Edits to an antibody Fv directed at a nuclear transport factor 2 family protein

The target is a nuclear transport factor 2 family protein from Phenylobacterium sp.

Target sequence: MPSQDDTRLTLERYAAAWLKGDLPTLSALYADDIVFTYLGQHGLAGRHEGKPRALAALAEFTRRTGRRLKAVTDVMAGPNLGALVVREAMGPDAVEVTRVLVYTVRGGLMRTCTIYDEDPALIDRLVGDKPL

Starting Fv, with heavy (H:) and light (L:) chains each numbered sequentially: VH: QVQLQQSDAELVKPGASVKISCKASGYTFTNDYAHWAKQKPEQGLEWIGYILLYDGSTKYNEKFKGKATLTADKSSSTAYMQLNSLTSEDSAVYFCKRDLIDHWGQGTTLTVSS VL: DIQMTQSPASLSVSVGETVTITCRASENIMFELAWYQQKQGKSPQLLVYAIGILADGVPSRFSGSGSGTQYSLKINSLQSEDFGSYYCQHDNGFRWTFGGGTRLEIK

Predicted structure:
Amino acid sequence: MPSQDDTRLTLERYAAAWLKGDLPTLSALYADDIVFTYLGQHGLAGRHEGKPRALAALAEFTRRTGRRLKAVTDVMAGPNLGALVVREAMGPDAVEVTRVLVYTVRGGLMRTCTIYDEDPALIDRLVGDKPL
Amino acid sequence: QVQLQQSDAELVKPGASVKISCKASGYTFTNDYAHWAKQKPEQGLEWIGYILLYDGSTKYNEKFKGKATLTADKSSSTAYMQLNSLTSEDSAVYFCKRDLIDHWGQGTTLTVSS
Amino acid sequence: DIQMTQSPASLSVSVGETVTITCRASENIMFELAWYQQKQGKSPQLLVYAIGILADGVPSRFSGSGSGTQYSLKINSLQSEDFGSYYCQHDNGFRWTFGGGTRLEIK
């Protein structure tokens, strides 16, 4: 069982790296066998298993949505899960939305990530129907 | 294989208008953005704007508002750029890039001869 | 509006040398940095996207790096086919800004 302190510290490192745009540090915090899951009805929806595929999905999501992190509004660490609550600007009009990223963390590395979107219809429109 | 084909080179007089096309074959997606860029001889690339073929929505670089008008025909997977009130400053190669296609169009050379 | 400042404007080098081209963004652009190669009379070709991810078919002698406002494209062991122009690009899917370009010439 990961400790709440270990989970919190790992998420705080991730959030700080994300705010700085520090891709090497973000990548280093992912476990090699990470499973990254997008919810929704778009071409990138579903499970992306393994670090190379997870990073490719993240890069393509970013390119299609033009997303920009505006704030990390909360870092949560519970007995089994951790979460980041964030504000991101999306699309050509920079519409701000809340996203919740729910993680499992073990040994200072992120093992799973599932992403919950405030406005799934907006995300579906921006990402479109082309699969990875 | 997905291909991008732009219309042929144009030689036009100052004050005229021209319409350049960019046709994709083999694929369409709901997020099919067509971007346009300008490159004057021996110079760098400038982004003009895009059109989303799905719904016709556009965004322009402020420098090209009034100069360029982007349209599309979704059924033929063709994007168009019209350039108005041409001057010698508009002489350039114009490239089309469909966002989800790996390569750019071949370019369309526009020469505005006074 | 984001500005991309690219340097050097030109560089004369020999086959086998290592080259670094830099690009500075006027503000933090996060992960939305790409690099293109353009040969004389041809369309641009994508080399790198998302700062450091190589496009399909791009040789491993190319690498991208950077964060925040400072980015680099590195070419190790330069080959004869690498001469041409290079551009950085901020690309967030719906707005593009190009750097001024770097002309890479054979010495």

All structures and binding effects described here are computed predictions, not measurements.

The first mutant, L:F94L in CDR-L3, is far inferior to the starting design by the score. The phenylalanine lies against target loop residues G66, G91 and P92 and the helix residue T65. With leucine, the complex has no reliable predicted arrangement, so the loss cannot be traced to particular contacts.

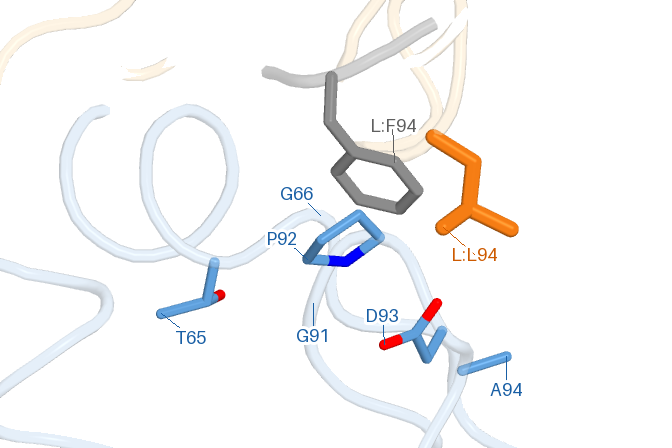
L:F94L overlaid on the earlier design's pose near target T65, G66, G91 and P92, with the old side chain gray, the new one orange and the target blue. The close-ups each come from a single predicted structure, whose polar contacts are dashed; the description keeps to bonds found in a majority of the models.

L:E32N, in CDR-L1, is superior by the score and becomes the best design so far. The glutamate forms a salt bridge with target R68, whereas the asparagine only grazes target T62 and G66. These contacts do not explain the gain, although a shorter, neutral side chain may be easier to accommodate here.

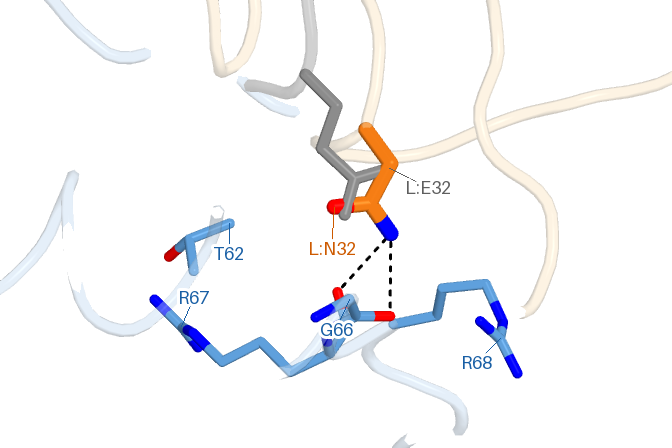
L:E32N with target T62, G66, R67 and R68.

Adding L:M30Q in the same loop gives a superior score, and the edit is kept. The methionine makes only slight contact with target W18. Glutamine hydrogen-bonds to the backbone of target L19 and L69 and rests against both residues and R68. Its amide probably helps by pairing with backbone groups that methionine cannot satisfy. Hydrogen bonds also appear from L:N28 to the target L19 backbone and from L:H90 to target R68.

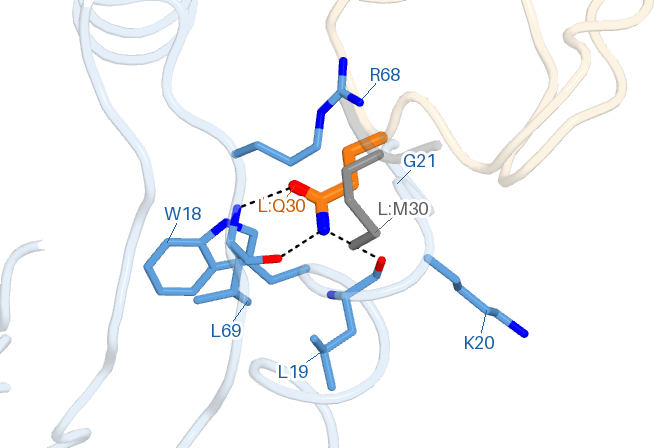
L:M30Q with target W18, L19, R68 and L69.

The neighboring edit L:I29Y is inferior to the best design so far. Neither side chain does more than brush target R68, but L:Q30 loses its hold on target L19 and L:H90 its bond to R68. The bulky ring may disturb the shape of CDR-L1 while adding little contact of its own.

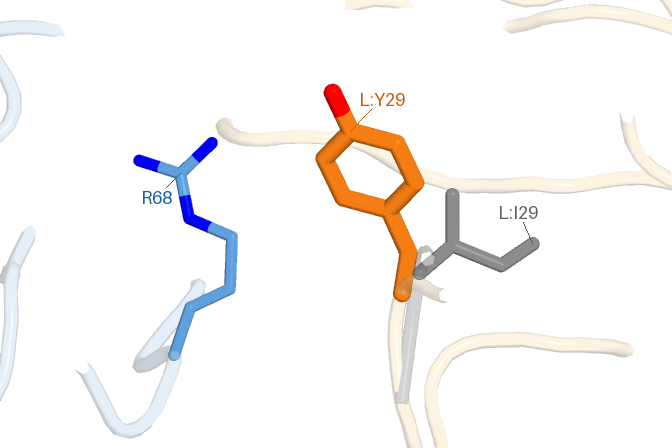
L:I29Y beside target R68.

L:F94D leaves the score about unchanged and is not adopted. The phenylalanine covers target T65, G66, G91, P92 and L126, of which aspartate retains only P92. Several hydrogen bonds disappear elsewhere, but H:Y50 now meets target P92 and H:D102 forms a salt bridge with target K130. These gains may offset the losses, so an aromatic ring is not strictly required here.

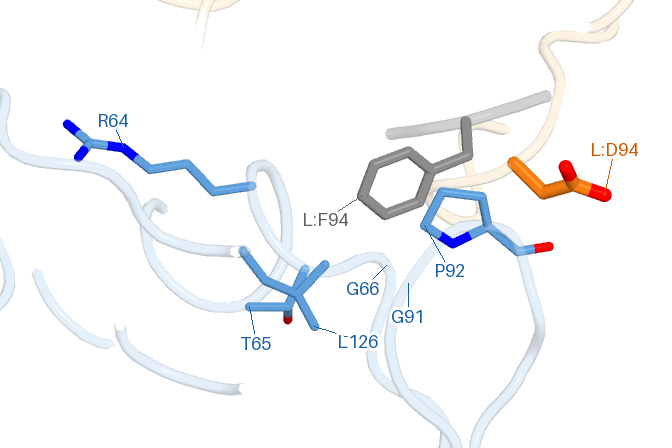
L:F94D with target T65, G66, G91, P92 and L126.

With L:N92Y, also in CDR-L3, the score is level with that of the best design so far, which stands. A backbone-to-backbone hydrogen bond with target G66 gives way to tyrosine resting on target R68, and L:H90 loses its bond to that arginine. Aromatic rings pair well with arginine, but here the exchange appears to be even.

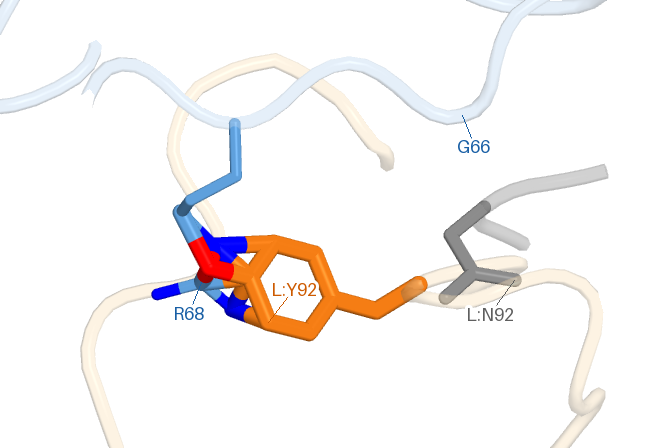
L:N92Y with target G66 and R68.

The double mutant L:N92A with L:G93A is superior by the score, and both edits are carried forward. Position L:92 gives up its backbone bond to target G66, while L:93 goes from a marginal contact with target R63 to a backbone-to-backbone hydrogen bond. In CDR-H1, H:T30 engages target D129 and H:F29 reaches target P131, although some hydrogen bonds elsewhere are lost. Replacing glycine may stiffen CDR-L3 in a useful shape, but neither edit is tested alone.

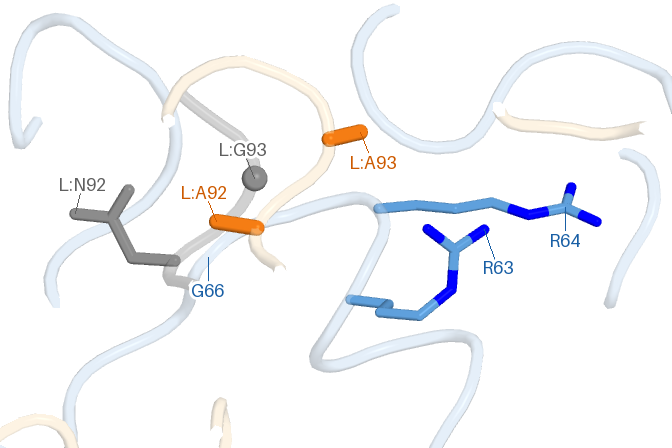
L:N92A and L:G93A with target R63, R64 and G66.

Combining H:N31W in CDR-H1 with L:R95V in CDR-L3 yields an inferior score. The asparagine hydrogen-bonds to the backbone of target L126, whereas tryptophan only lies against target R125 and G128, and H:T30 lets go of target D129. Neither residue at L:95 has a persistent target contact. Weaker polar anchoring of CDR-H1 is a plausible cause, though either edit could be responsible.

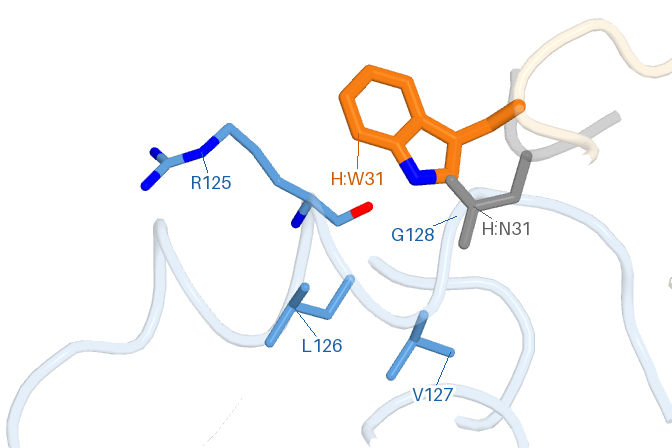
H:N31W with target R125, L126, V127 and G128.

By the score, L:N32G is inferior. In the best design so far, this asparagine has come to hydrogen-bond with target R68 and the backbone of target T62. Glycine has no side chain to make either bond, and L:Q30 and L:I53 also lose contact with target R68 and L55, respectively. The amide therefore seems to help seat the light chain.

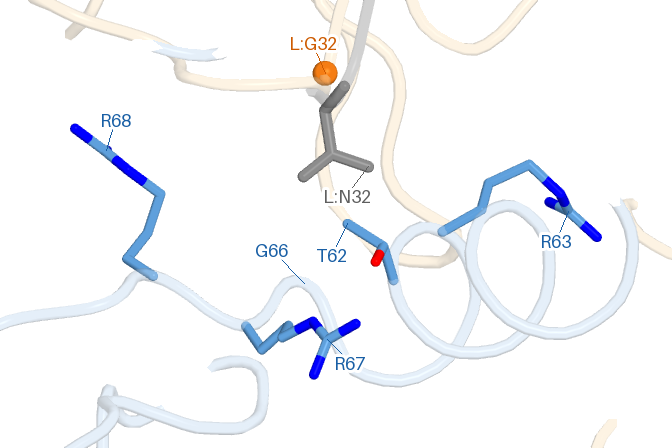
L:N32G with target T62, R63, G66 and R68.

L:I53K, in CDR-L2, produces a far inferior mutant. Isoleucine makes a hydrophobic contact with L55 in a target helix, while lysine merely skims target P52. L:Q30 also comes away from target R68 and L69. A charged side chain probably suits this nonpolar spot poorly, and the disturbance extends to CDR-L1.

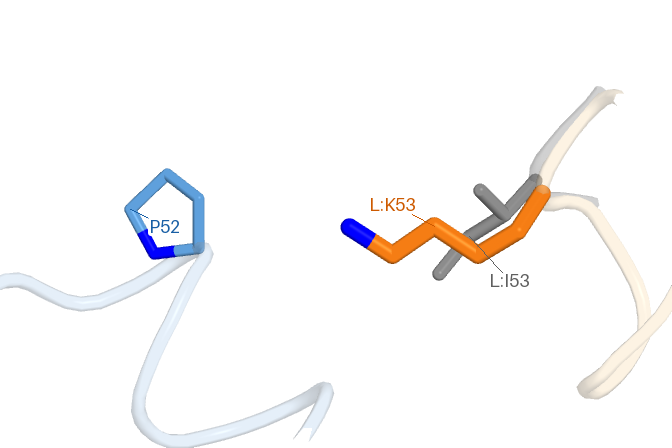
L:I53K near target P52, with the old binder overlaid on the new pose.

The score for L:Q30F is inferior to that of the best design so far. Glutamine lies along target R68 and L69 and bonds to the L69 backbone. Phenylalanine turns instead to target W18, L23, L26 and T62, and its neighbor L:F31 leaves target G21 and L26. The ring finds hydrophobic partners, but apparently at the cost of both the hydrogen bond and the fit of L:F31.

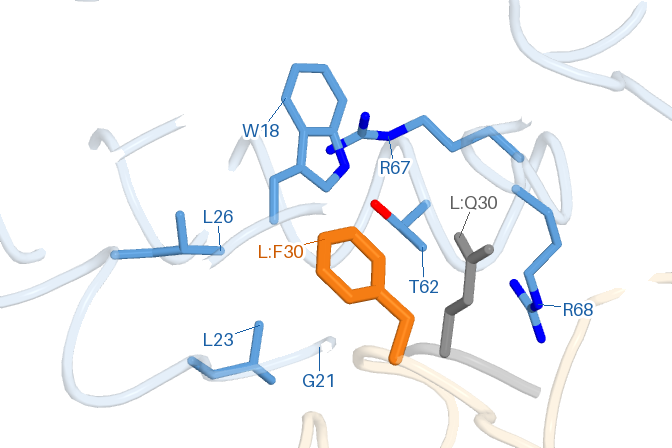
L:Q30F with target W18, L23, L26, T62 and R68.

H:N31H makes no appreciable difference to the score and is not retained. Histidine keeps the contact with target G128 and moves the backbone hydrogen bond from target L126 to R125, while H:T30 loses part of its grip on target D129. Either polar side chain seems able to engage the exposed backbone at the end of this helix.

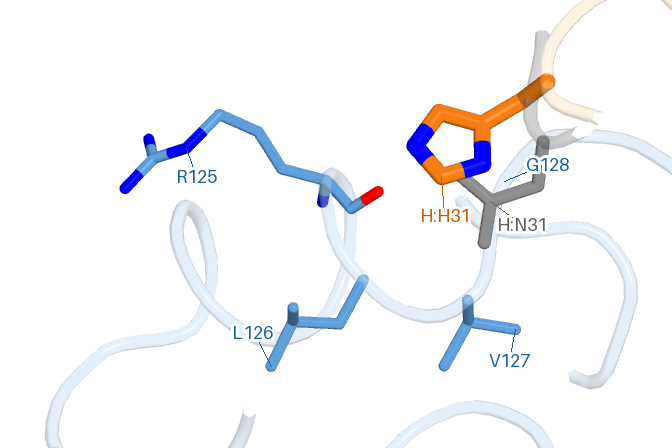
H:N31H with target R125, L126 and G128.

Together, H:N31S and L:F94N are far inferior by the score. Serine bonds to the backbone of target R125 instead of L126 but no longer reaches G128. Asparagine at L:94 trades close contact with target T65, G66, G91 and P92 for glancing contact with target G91 through A94. CDR-H1 also loosens from target D129 and P131, and H:K97 approaches the like-charged target R63. Because the similarly sized aspartate is tolerated at L:94, loss of the ring alone is an insufficient explanation.

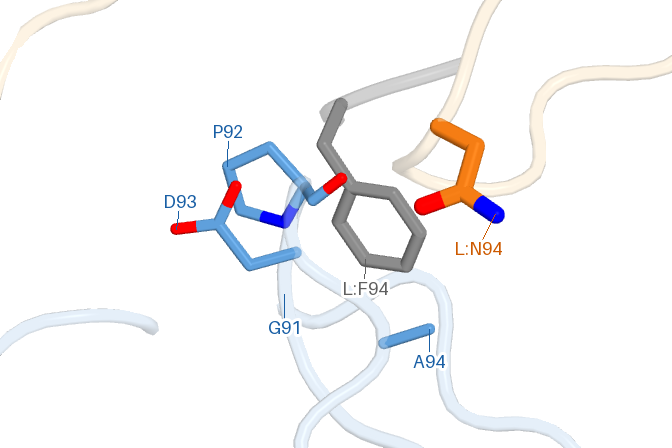
L:F94N near target G91, P92, D93 and A94, with the old binder overlaid on the new pose.

The mutant carrying H:T30R and L:N32S is inferior to the best design so far. Arginine replaces the threonine's hydrogen bonds and close fit to target D129 with a salt bridge. Serine hardly reaches target T62 and makes neither of the asparagine's hydrogen bonds. That loss resembles the one in L:N32G and may account for the result, but the two edits are not separated.

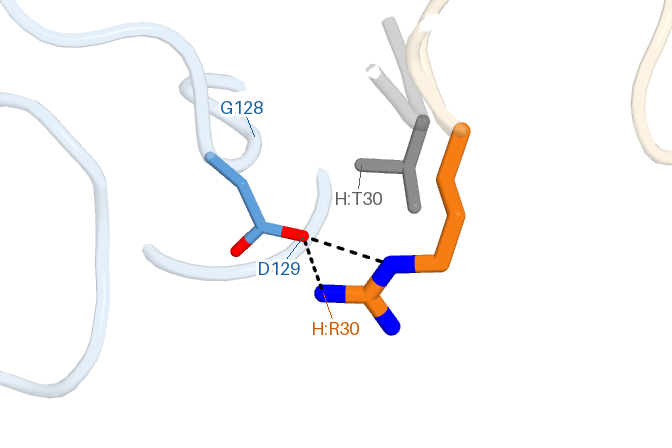
H:T30R with target G128 and D129.

An inferior score follows L:A50L in CDR-L2. Alanine sits against target A59, and leucine extends this contact to target L23 and T62 with no contact lost elsewhere. The contacts do not explain the decline, though the larger side chain may crowd the helix surface.

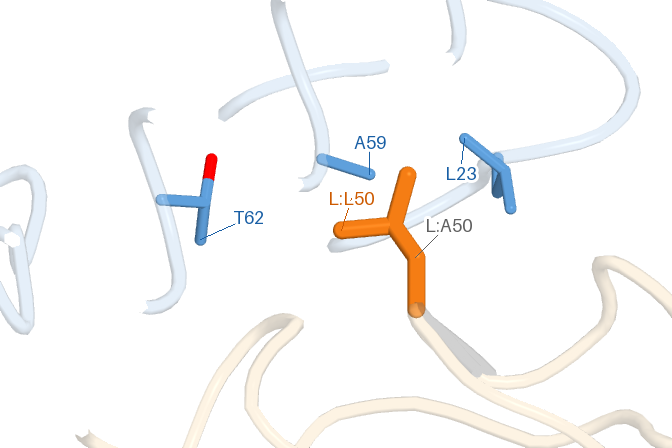
L:A50L with target L23, A59 and T62.

H:T30K scores about the same as the best design so far and is not carried forward. Lysine keeps the backbone hydrogen bond and close contact with target D129 but loses the threonine's side-chain bond, and H:L100 gains a backbone bond to target K130. The hydroxyl appears dispensable, and the positive charge brings no evident benefit.

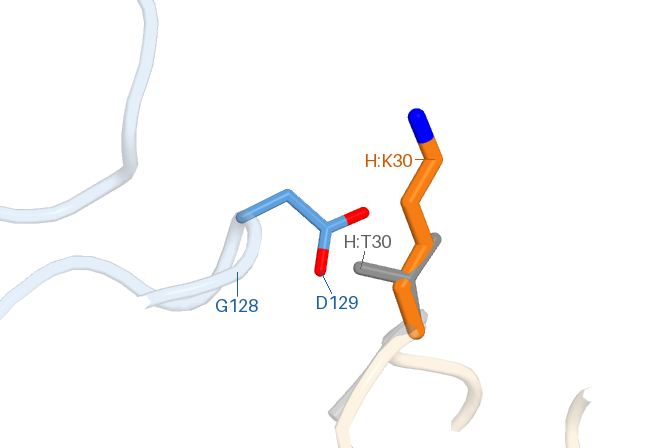
H:T30K with target G128 and D129.

L:R95I proves inferior by the score. Neither arginine nor isoleucine contacts the target consistently, yet H:T30 loses its hydrogen bonds to target D129, H:F29 leaves target P131, and H:K97 moves close to target R63. The double mutant containing L:R95V also loses the D129 bonds, which suggests that the arginine indirectly helps position the heavy chain.

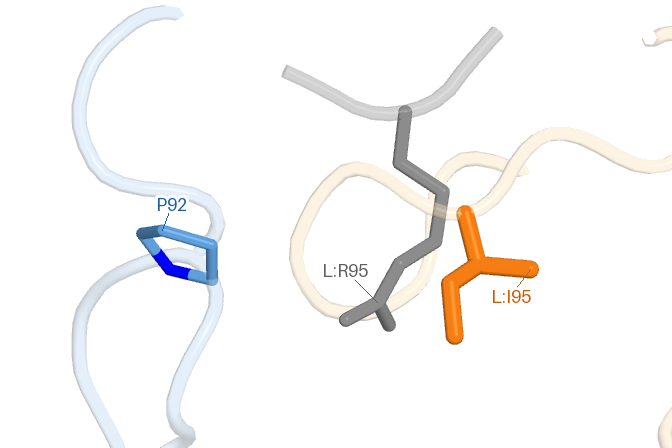
L:R95I with target P92.

The best design overall carries L:M30Q, L:E32N, L:N92A and L:G93A. It is far superior to the starting design by the score, and its interface is predicted with confidence.

Final Fv: VH: QVQLQQSDAELVKPGASVKISCKASGYTFTNDYAHWAKQKPEQGLEWIGYILLYDGSTKYNEKFKGKATLTADKSSSTAYMQLNSLTSEDSAVYFCKRDLIDHWGQGTTLTVSS VL: DIQMTQSPASLSVSVGETVTITCRASENIQFNLAWYQQKQGKSPQLLVYAIGILADGVPSRFSGSGSGTQYSLKINSLQSEDFGSYYCQHDAAFRWTFGGGTRLEIK

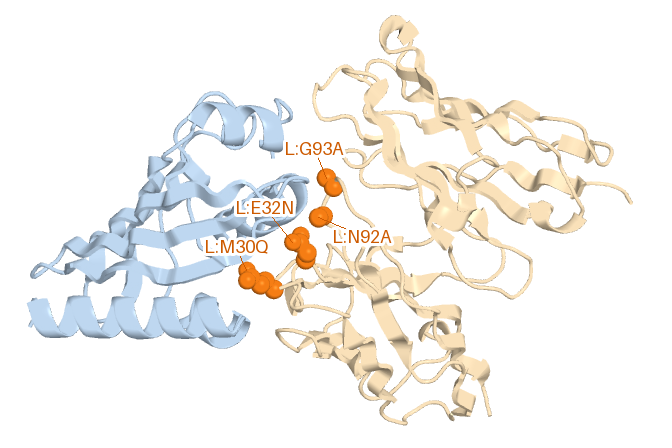
The whole final complex, with the target pale blue, the binder pale orange and side chains that differ from the start as orange spheres.

For this target, the predictions favor neutral amides at L:30 and L:32, which hydrogen-bond to target R68 and the backbone of T62 and L69. They favor a compact nonpolar surface against the target helices, with L:F31 on L23 and L26, a small L:A50 on A59 and a hydrophobic L:I53 on L55. In CDR-L3, they favor the alanine pair at L:92 and L:93, the latter bonding to the backbone of target R63, which also forms a salt bridge with H:D99. Phenylalanine at L:94 covers the patch around target G66 and P92, although aspartate does about as well. The heavy chain holds target L126 through P131, accepting threonine or lysine at H:30 and asparagine or histidine at H:31.

The predictions disfavor bulky replacements at L:29, L:30 and L:50, removal of the L:32 amide, lysine at L:53, leucine at L:94 and a branched hydrophobic residue in place of L:R95. Added hydrophobic contact or a salt bridge does not by itself ensure better predicted binding.